The target is an HTH LytTR-type domain-containing protein from Bacillota.

Target sequence: MKITVEHISTGENEIVLKCRQLDSEIQKILAYLKESMEKLVAQKDGEKFLLLSDEVFYVESVDNKTFIYTKDAVMESQDSLFFIENKYSNMGLVRIGKSQLVNLHHIKKLKSIINSRIEVTLESGDRLVVSRHFACTFKSRLGIEN

Starting minibinder: PPPGSPAARARRERRRRHFDAAMAVAARVLRVRRRHGSDPRRLRRPISDDAIDILHLAAIQRDDDSVAPIRAAIRLLA

The two are predicted to dock like this:
Amino acid sequence: MKITVEHISTGENEIVLKCRQLDSEIQKILAYLKESMEKLVAQKDGEKFLLLSDEVFYVESVDNKTFIYTKDAVMESQDSLFFIENKYSNMGLVRIGKSQLVNLHHIKKLKSIINSRIEVTLESGDRLVVSRHFACTFKSRLGIEN
Amino acid sequence: PPPGSPAARARRERRRRHFDAAMAVAARVLRVRRRHGSDPRRLRRPISDDAIDILHLAAIQRDDDSVAPIRAAIRLLA
């Protein structure tokens, strides 16, 4: 596979894939690029922000409203928890309860607690609980064996 | 976030809402315990996983005596 990088002075950055067929390798590259380029739209104080998935620490649904927690801010999203989960699962967001997603990339430490729950401490200091129903999938996503 | 910022206030309000919800669940659990005595048999109406999650979330966000009823309810459900 040949990779070429060209510096431009004007215009938008481009990626061009030249292939004889859209085989599984090329399709995986396309999927990764599409996910990496898509940003979450969030709002705070009447302003809209475009967030990279890596800026998201966790997501919470409260009273049918979706809140995105970053390192330093809490923002509202018009997207449902379900939509965000499905769209960004390959970018580190995993379901930990009916109303919460967490970004695996921002977990500082874990602690098993009673009732088959897991306490999660994020790099921000926020603490969350992985419910029993989601604990097995959560551990699998982290590469931790039961 | 900095104290007094909108983000800090939003986090504080959400923590307070979780605490209030957890206290309501704890009161329900402890009321069922009283009906079944100090040696509770089986809860006739199981406490949902959602309710148990609410208890756990509130208990980990505070380290003071205010969560004592919440911790008591958690132990009963273990």

All structures and binding effects described here are computed predictions, and none has been measured.

## Step 1: position 11

After R to V at position 11, in the binder's first helix, predicted binding is essentially unchanged. R11 packs against target Y69 and V74 and forms a salt bridge with target D126, whereas valine keeps only the Y69 contact. New packing by binder P1, A7 and A10 may compensate. The starting design is kept.

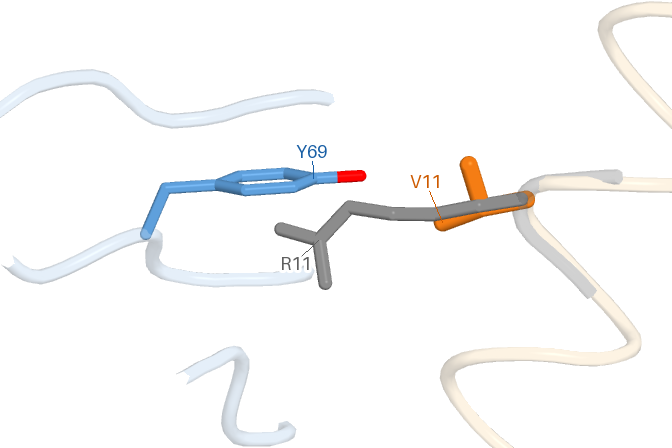
R to V at position 11 beside target Y69, with the old binder laid onto the new pose; the old side chain is gray, the new one orange and target residues blue. Dashes in these pictures mark polar contacts in a single prediction; the text counts only contacts that most of the models share.

## Step 2: position 61

The variant with Q to H at position 61, in helix 3, is predicted to bind about as well as the best design so far. Either side chain only grazes target R127, which probably leaves little to gain or lose. The substitution is dropped.

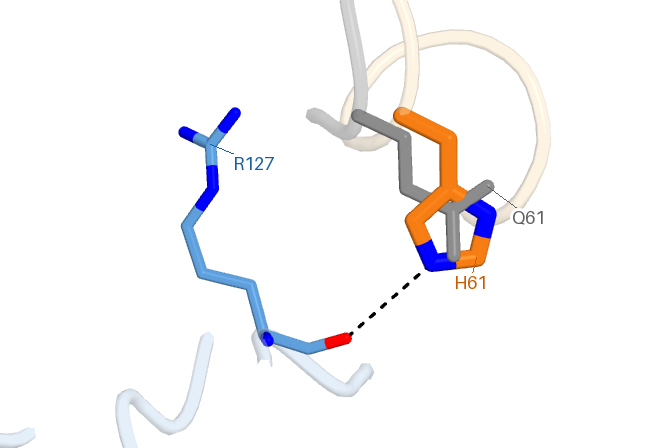
Q to H at position 61, with target R127.

## Step 3: positions 63 and 77

With D to V at position 63 and L to Y at position 77, binding is expected to be far weaker, and both are dropped. Binder D63, in a loop, only brushes target R127, as L77 in helix 4 does target N115. The variant has no reliable pose, and such light contacts do not explain the loss.

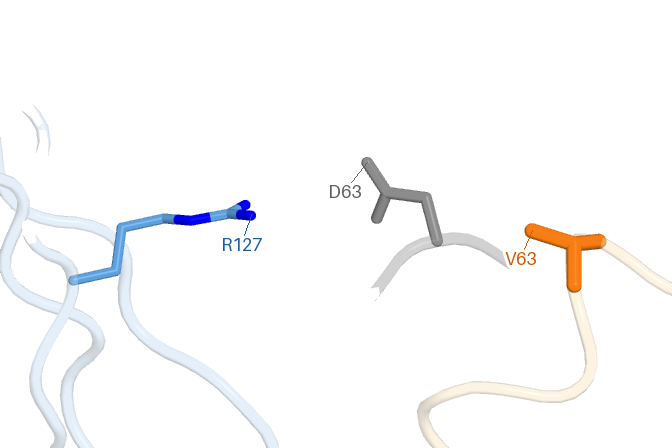
D to V at position 63 near target R127, laid onto the earlier pose.

## Step 4: positions 53 and 57

Together, D to Y at position 53 and L to Q at position 57 are predicted to be detrimental. In helix 3, D53 forms a salt bridge with target R117 and touches target S131, while L57 rests on target V129. The pair removes a charge and makes a hydrophobic contact polar, and either could matter. No dependable pose emerges, and neither is kept.

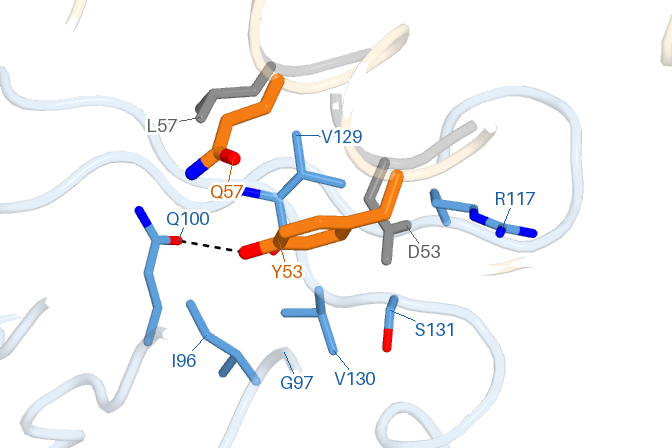
D to Y at position 53 and L to Q at position 57, with target R117, V129 and S131.

## Step 5: position 53

With D to Y at position 53 alone, predicted binding comes out far weaker, again without a trustworthy pose. This substitution is therefore damaging by itself, plausibly because a bulky, neutral ring cannot replace the carboxylate paired with target R117. D53 stays.

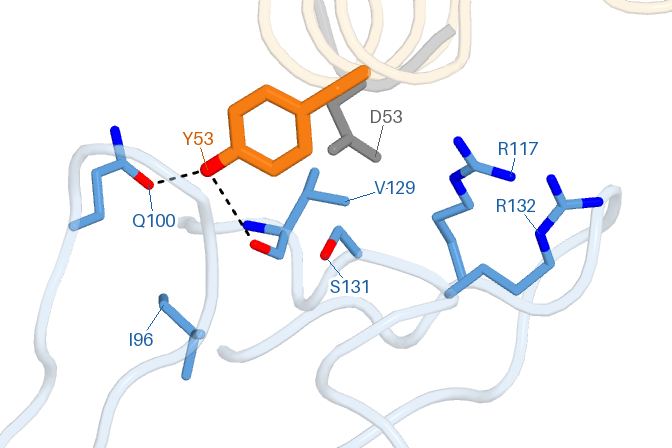
D to Y at position 53, with target R117, S131 and R132.

## Step 6: positions 7 and 49

After A to S at position 7 and D to P at position 49, predicted binding is reduced. A7, in helix 1, lies against target A73 and V74. D49, in helix 3, makes salt bridges with target R117 and R132 and a backbone hydrogen bond to R117. Proline lacks both the charge and a backbone NH, but the pose is uncertain and the serine may also contribute. Both are discarded.

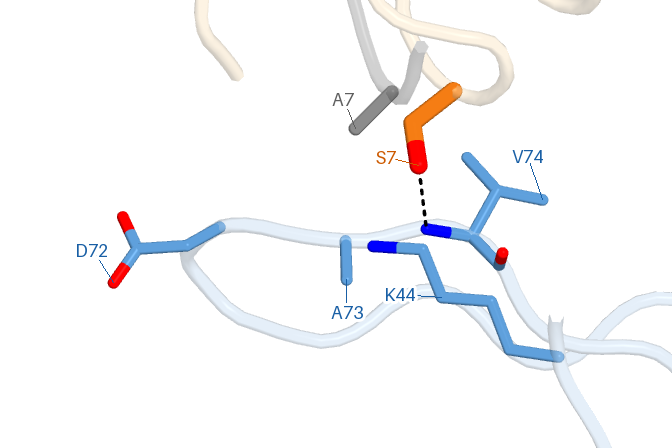
A to S at position 7, with target D72, A73 and V74.

## Step 7: positions 7 and 52

The variant with A to W at position 7 and I to D at position 52 is predicted to be a much weaker binder. Tryptophan may crowd the surface where alanine fits, and aspartate may suit poorly the place where I52, in helix 3, packs against target N115 and R117. The variant cannot be placed with confidence, and the two effects cannot be separated. Neither is kept.

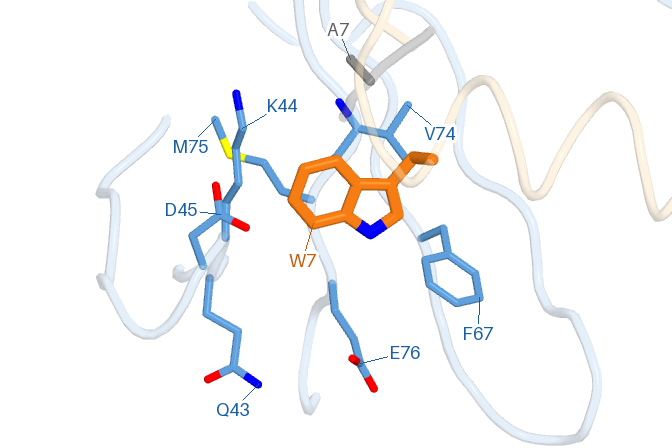
A to W at position 7 near target F67 and V74, laid onto the earlier pose.

## Step 8: position 19

With F to L at position 19, the binder is expected to bind more strongly, and this becomes the best design so far. Neither residue at this helix 1 position makes lasting contact with the target. Elsewhere, binder R14 leaves target F67 and gains a salt bridge with target E60, and binder Q61 gains a hydrogen bond to the backbone of target R127. The smaller side chain may let the helices settle differently.

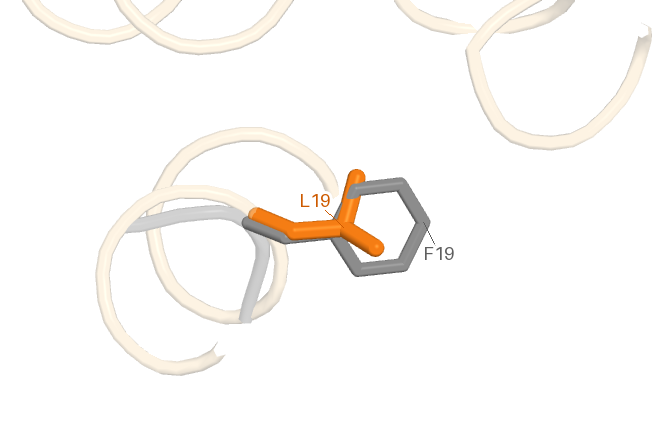
F to L at position 19, with no target residue close enough to draw.

## Step 9: position 53

D to E at position 53 is predicted to be strongly detrimental. D53 now has a hydrogen bond to target S131 as well as its salt bridge with target R117. Glutamate keeps the charge but is one methylene longer, and yields no credible pose, suggesting that reach matters here as well as charge. D53 stays.

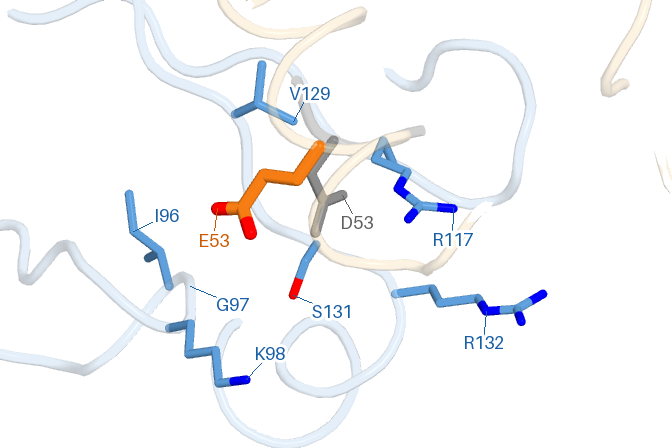
D to E at position 53, with target R117, S131 and R132.

## Step 10: position 14

With R to K at position 14, in helix 1, modelled binding comes out weaker. Lysine keeps the salt bridge with target E60 but loses arginine's packing against E60 and target Y69. The flat guanidinium group probably covers this surface better than a small amine does, and R14 is retained.

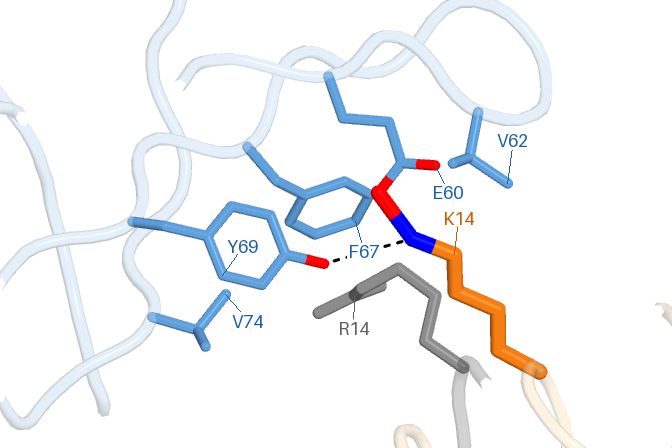
R to K at position 14, with target E60 and Y69.

## Step 11: position 60

After I to M at position 60, in helix 3, predicted binding is about the same. Methionine keeps the packing against target E119, R127 and V129 and the backbone hydrogen bond to R127. It loses contact with target L128, and binder Q61 loses its hydrogen bond, at no evident net cost. The substitution is not adopted.

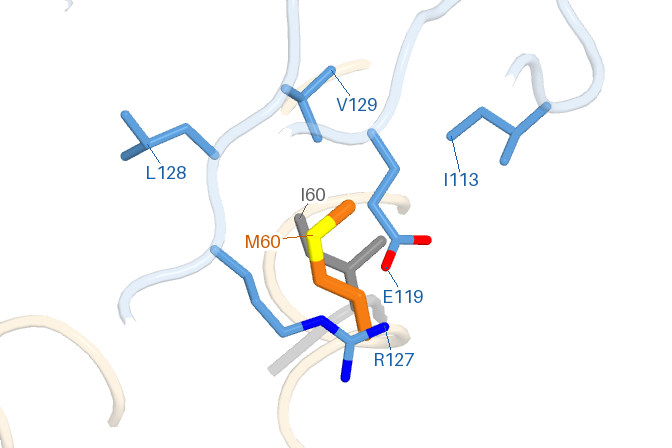
I to M at position 60, with target E119, R127, L128 and V129.

## Step 12: position 77

The variant with L to W at position 77 is predicted to be an equivalent binder. Like leucine, tryptophan only skims target N115, so its extra surface apparently goes unused. L77 stays.

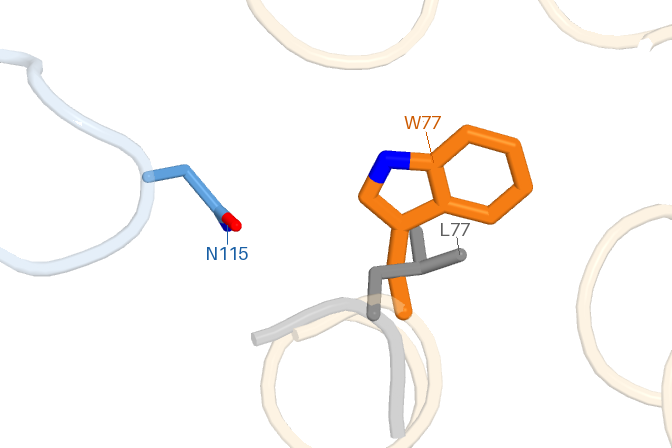
L to W at position 77, with target N115.

## Step 13: positions 56 and 60

With H to D at position 56 and I to V at position 60, binding is expected to be far weaker, and the pair is dropped. H56, in helix 3, packs against target I113, I114, R117 and V129 and hydrogen-bonds to target N115. Aspartate puts a charge on this partly hydrophobic patch, while valine shortens the side chain facing target R127. No reliable pose results, and this step alone cannot apportion the loss.

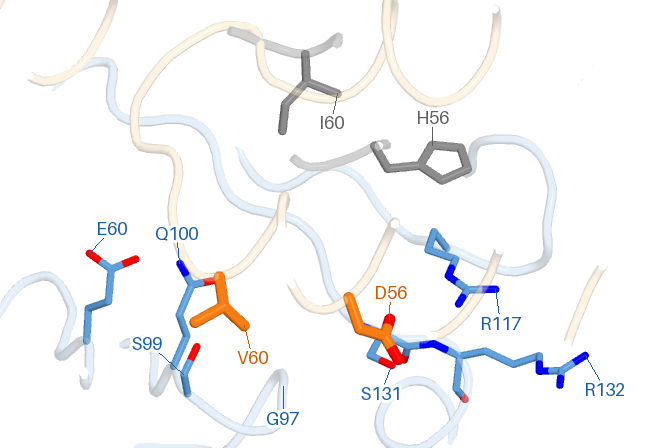
H to D at position 56 and I to V at position 60, laid onto the earlier pose, with target R117, S131 and R132.

## Step 14: position 53

D to P at position 53 is predicted to be highly detrimental and leaves the pose unresolved. Proline cannot reproduce aspartate's bonds to target R117 and S131, and it may also distort helix 3. D53 is retained.

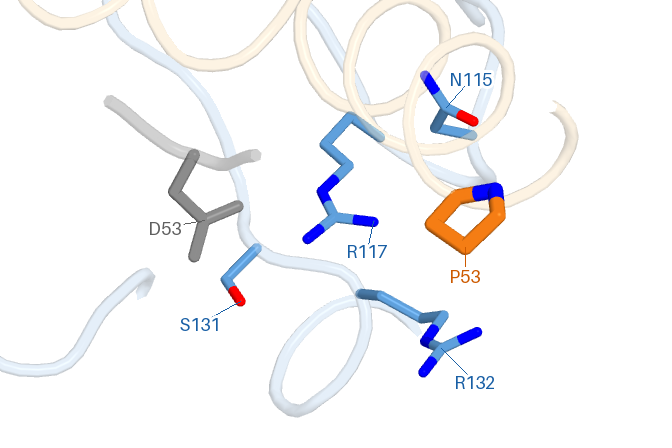
D to P at position 53 near target R117 and S131, laid onto the earlier pose.

## Step 15: position 60

With I to T at position 60, predicted binding comes out about equal. Threonine loses contact with target L128, preserves the other contacts and adds a hydrogen bond to target E119. That bond may just offset the smaller hydrophobic surface. The best design so far stands.

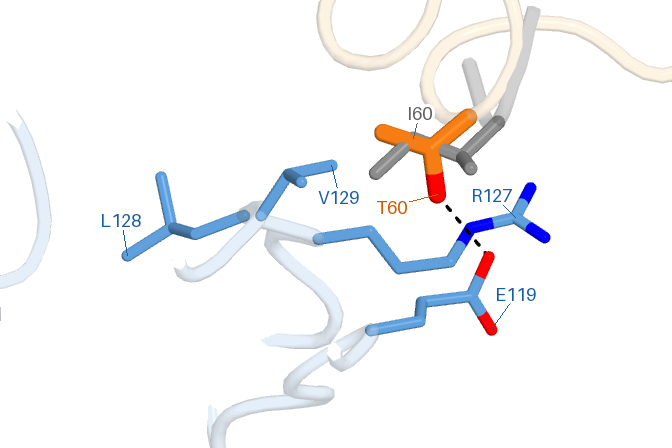
I to T at position 60, with target E119, R127, L128 and V129.

## Step 16: position 60

After I to V at position 60 alone, predicted binding improves, and valine is carried forward. It keeps the packing against target E119, R127 and V129 and the backbone hydrogen bond, while the contact with target L128 and binder Q61's hydrogen bond disappear. The contacts do not explain the gain, though a compact nonpolar group may fit more easily. The result also points to D56 as the likely problem in step 13.

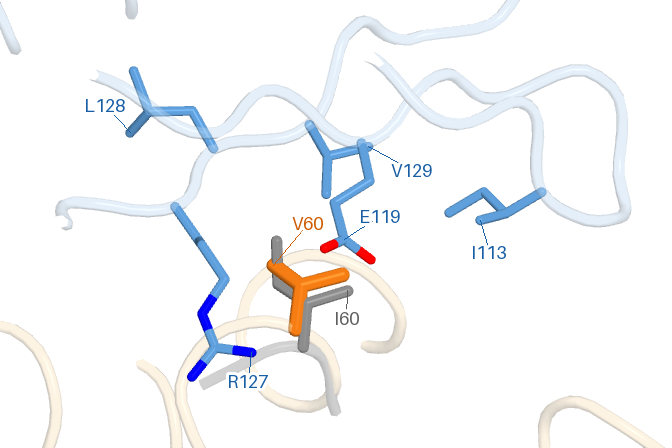
I to V at position 60, with target E119, R127, L128 and V129.

## Step 17: positions 26 and 56

The variant with A to V at position 26 and H to S at position 56 is predicted to be a stronger binder, and both are kept. Position 26, in helix 1, has no persistent target contact before or after. Of histidine's partners, serine retains only target V129. Meanwhile, binder R14 trades its contact with target V62 and hydrogen bond to target Y69 for packing and a hydrogen bond with target Y58, and binder R17 takes up V62.

Neither substitution can be credited alone. Histidine's contacts do appear dispensable, so aspartate's trouble at position 56 may have been its charge.

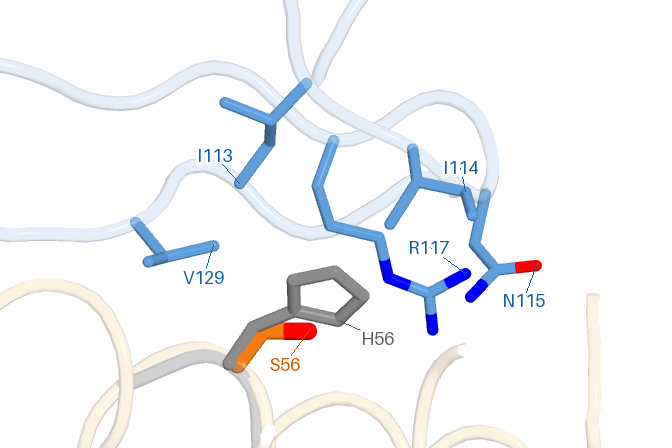
H to S at position 56, with target I113, I114, N115, R117 and V129.

## Step 18: position 11

With R to H at position 11, binding is expected to be far weaker, so R11 stays. Arginine here packs against target Y69 and D126, forms a salt bridge with D126 and hydrogen-bonds to the backbone of target T70. Histidine only grazes target Y58 and Y69, and binder A7, A10 and R14 each lose a contact. Since valine was tolerated in step 1, the lost salt bridge is unlikely to be the whole reason. The ring may fit poorly, or this later design may depend more on R11.

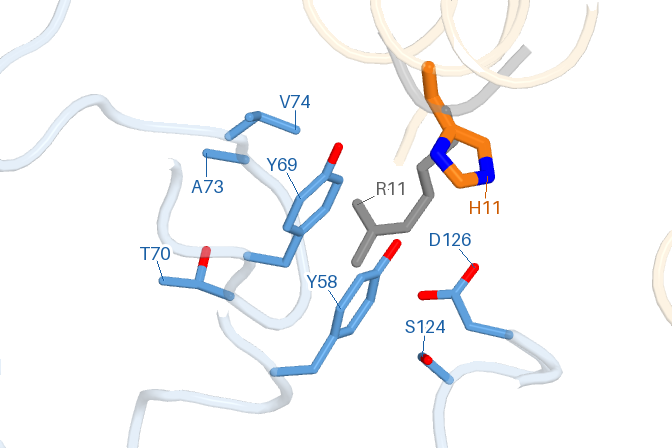
R to H at position 11, with target Y58, Y69, T70 and D126.

## What the target wants

The best design overall carries F to L at position 19, A to V at position 26, H to S at position 56 and I to V at position 60. It is predicted to bind far better than the starting design, with a confidently modelled interface.

Final sequence: PPPGSPAARARRERRRRHLDAAMAVVARVLRVRRRHGSDPRRLRRPISDDAIDILSLAAVQRDDDSVAPIRAAIRLLA

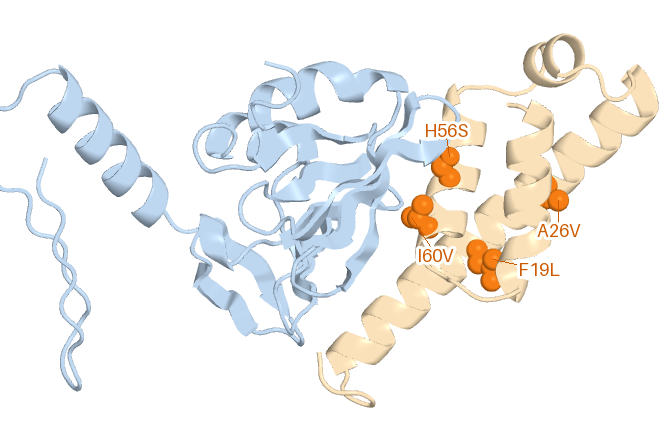
The final complex, with the target pale blue, the binder pale orange and the substituted side chains as orange spheres.

On binder helix 1, the predictions favor arginine at positions 11 and 14, combining charge with packing around target E60, Y69 and D126. Lysine at 14 and histidine at 11 are best avoided. Leucine at 19 is favored despite lying away from the target.

On helix 3, they favor aspartates facing the target's basic residues: D49 at R117 and R132, D50 at K98 and, most clearly, D53 at R117, where tyrosine, glutamate and proline all fare badly. Hydrophobic I52 and L57 supply packing, though neither is tested alone. Near target V129, the predictions favor compact, uncharged side chains, with valine at 60 and serine, alongside V26, at 56. They argue against aspartate at 56, and show no benefit from histidine at 61 or tryptophan at 77, both at the edge of the interface.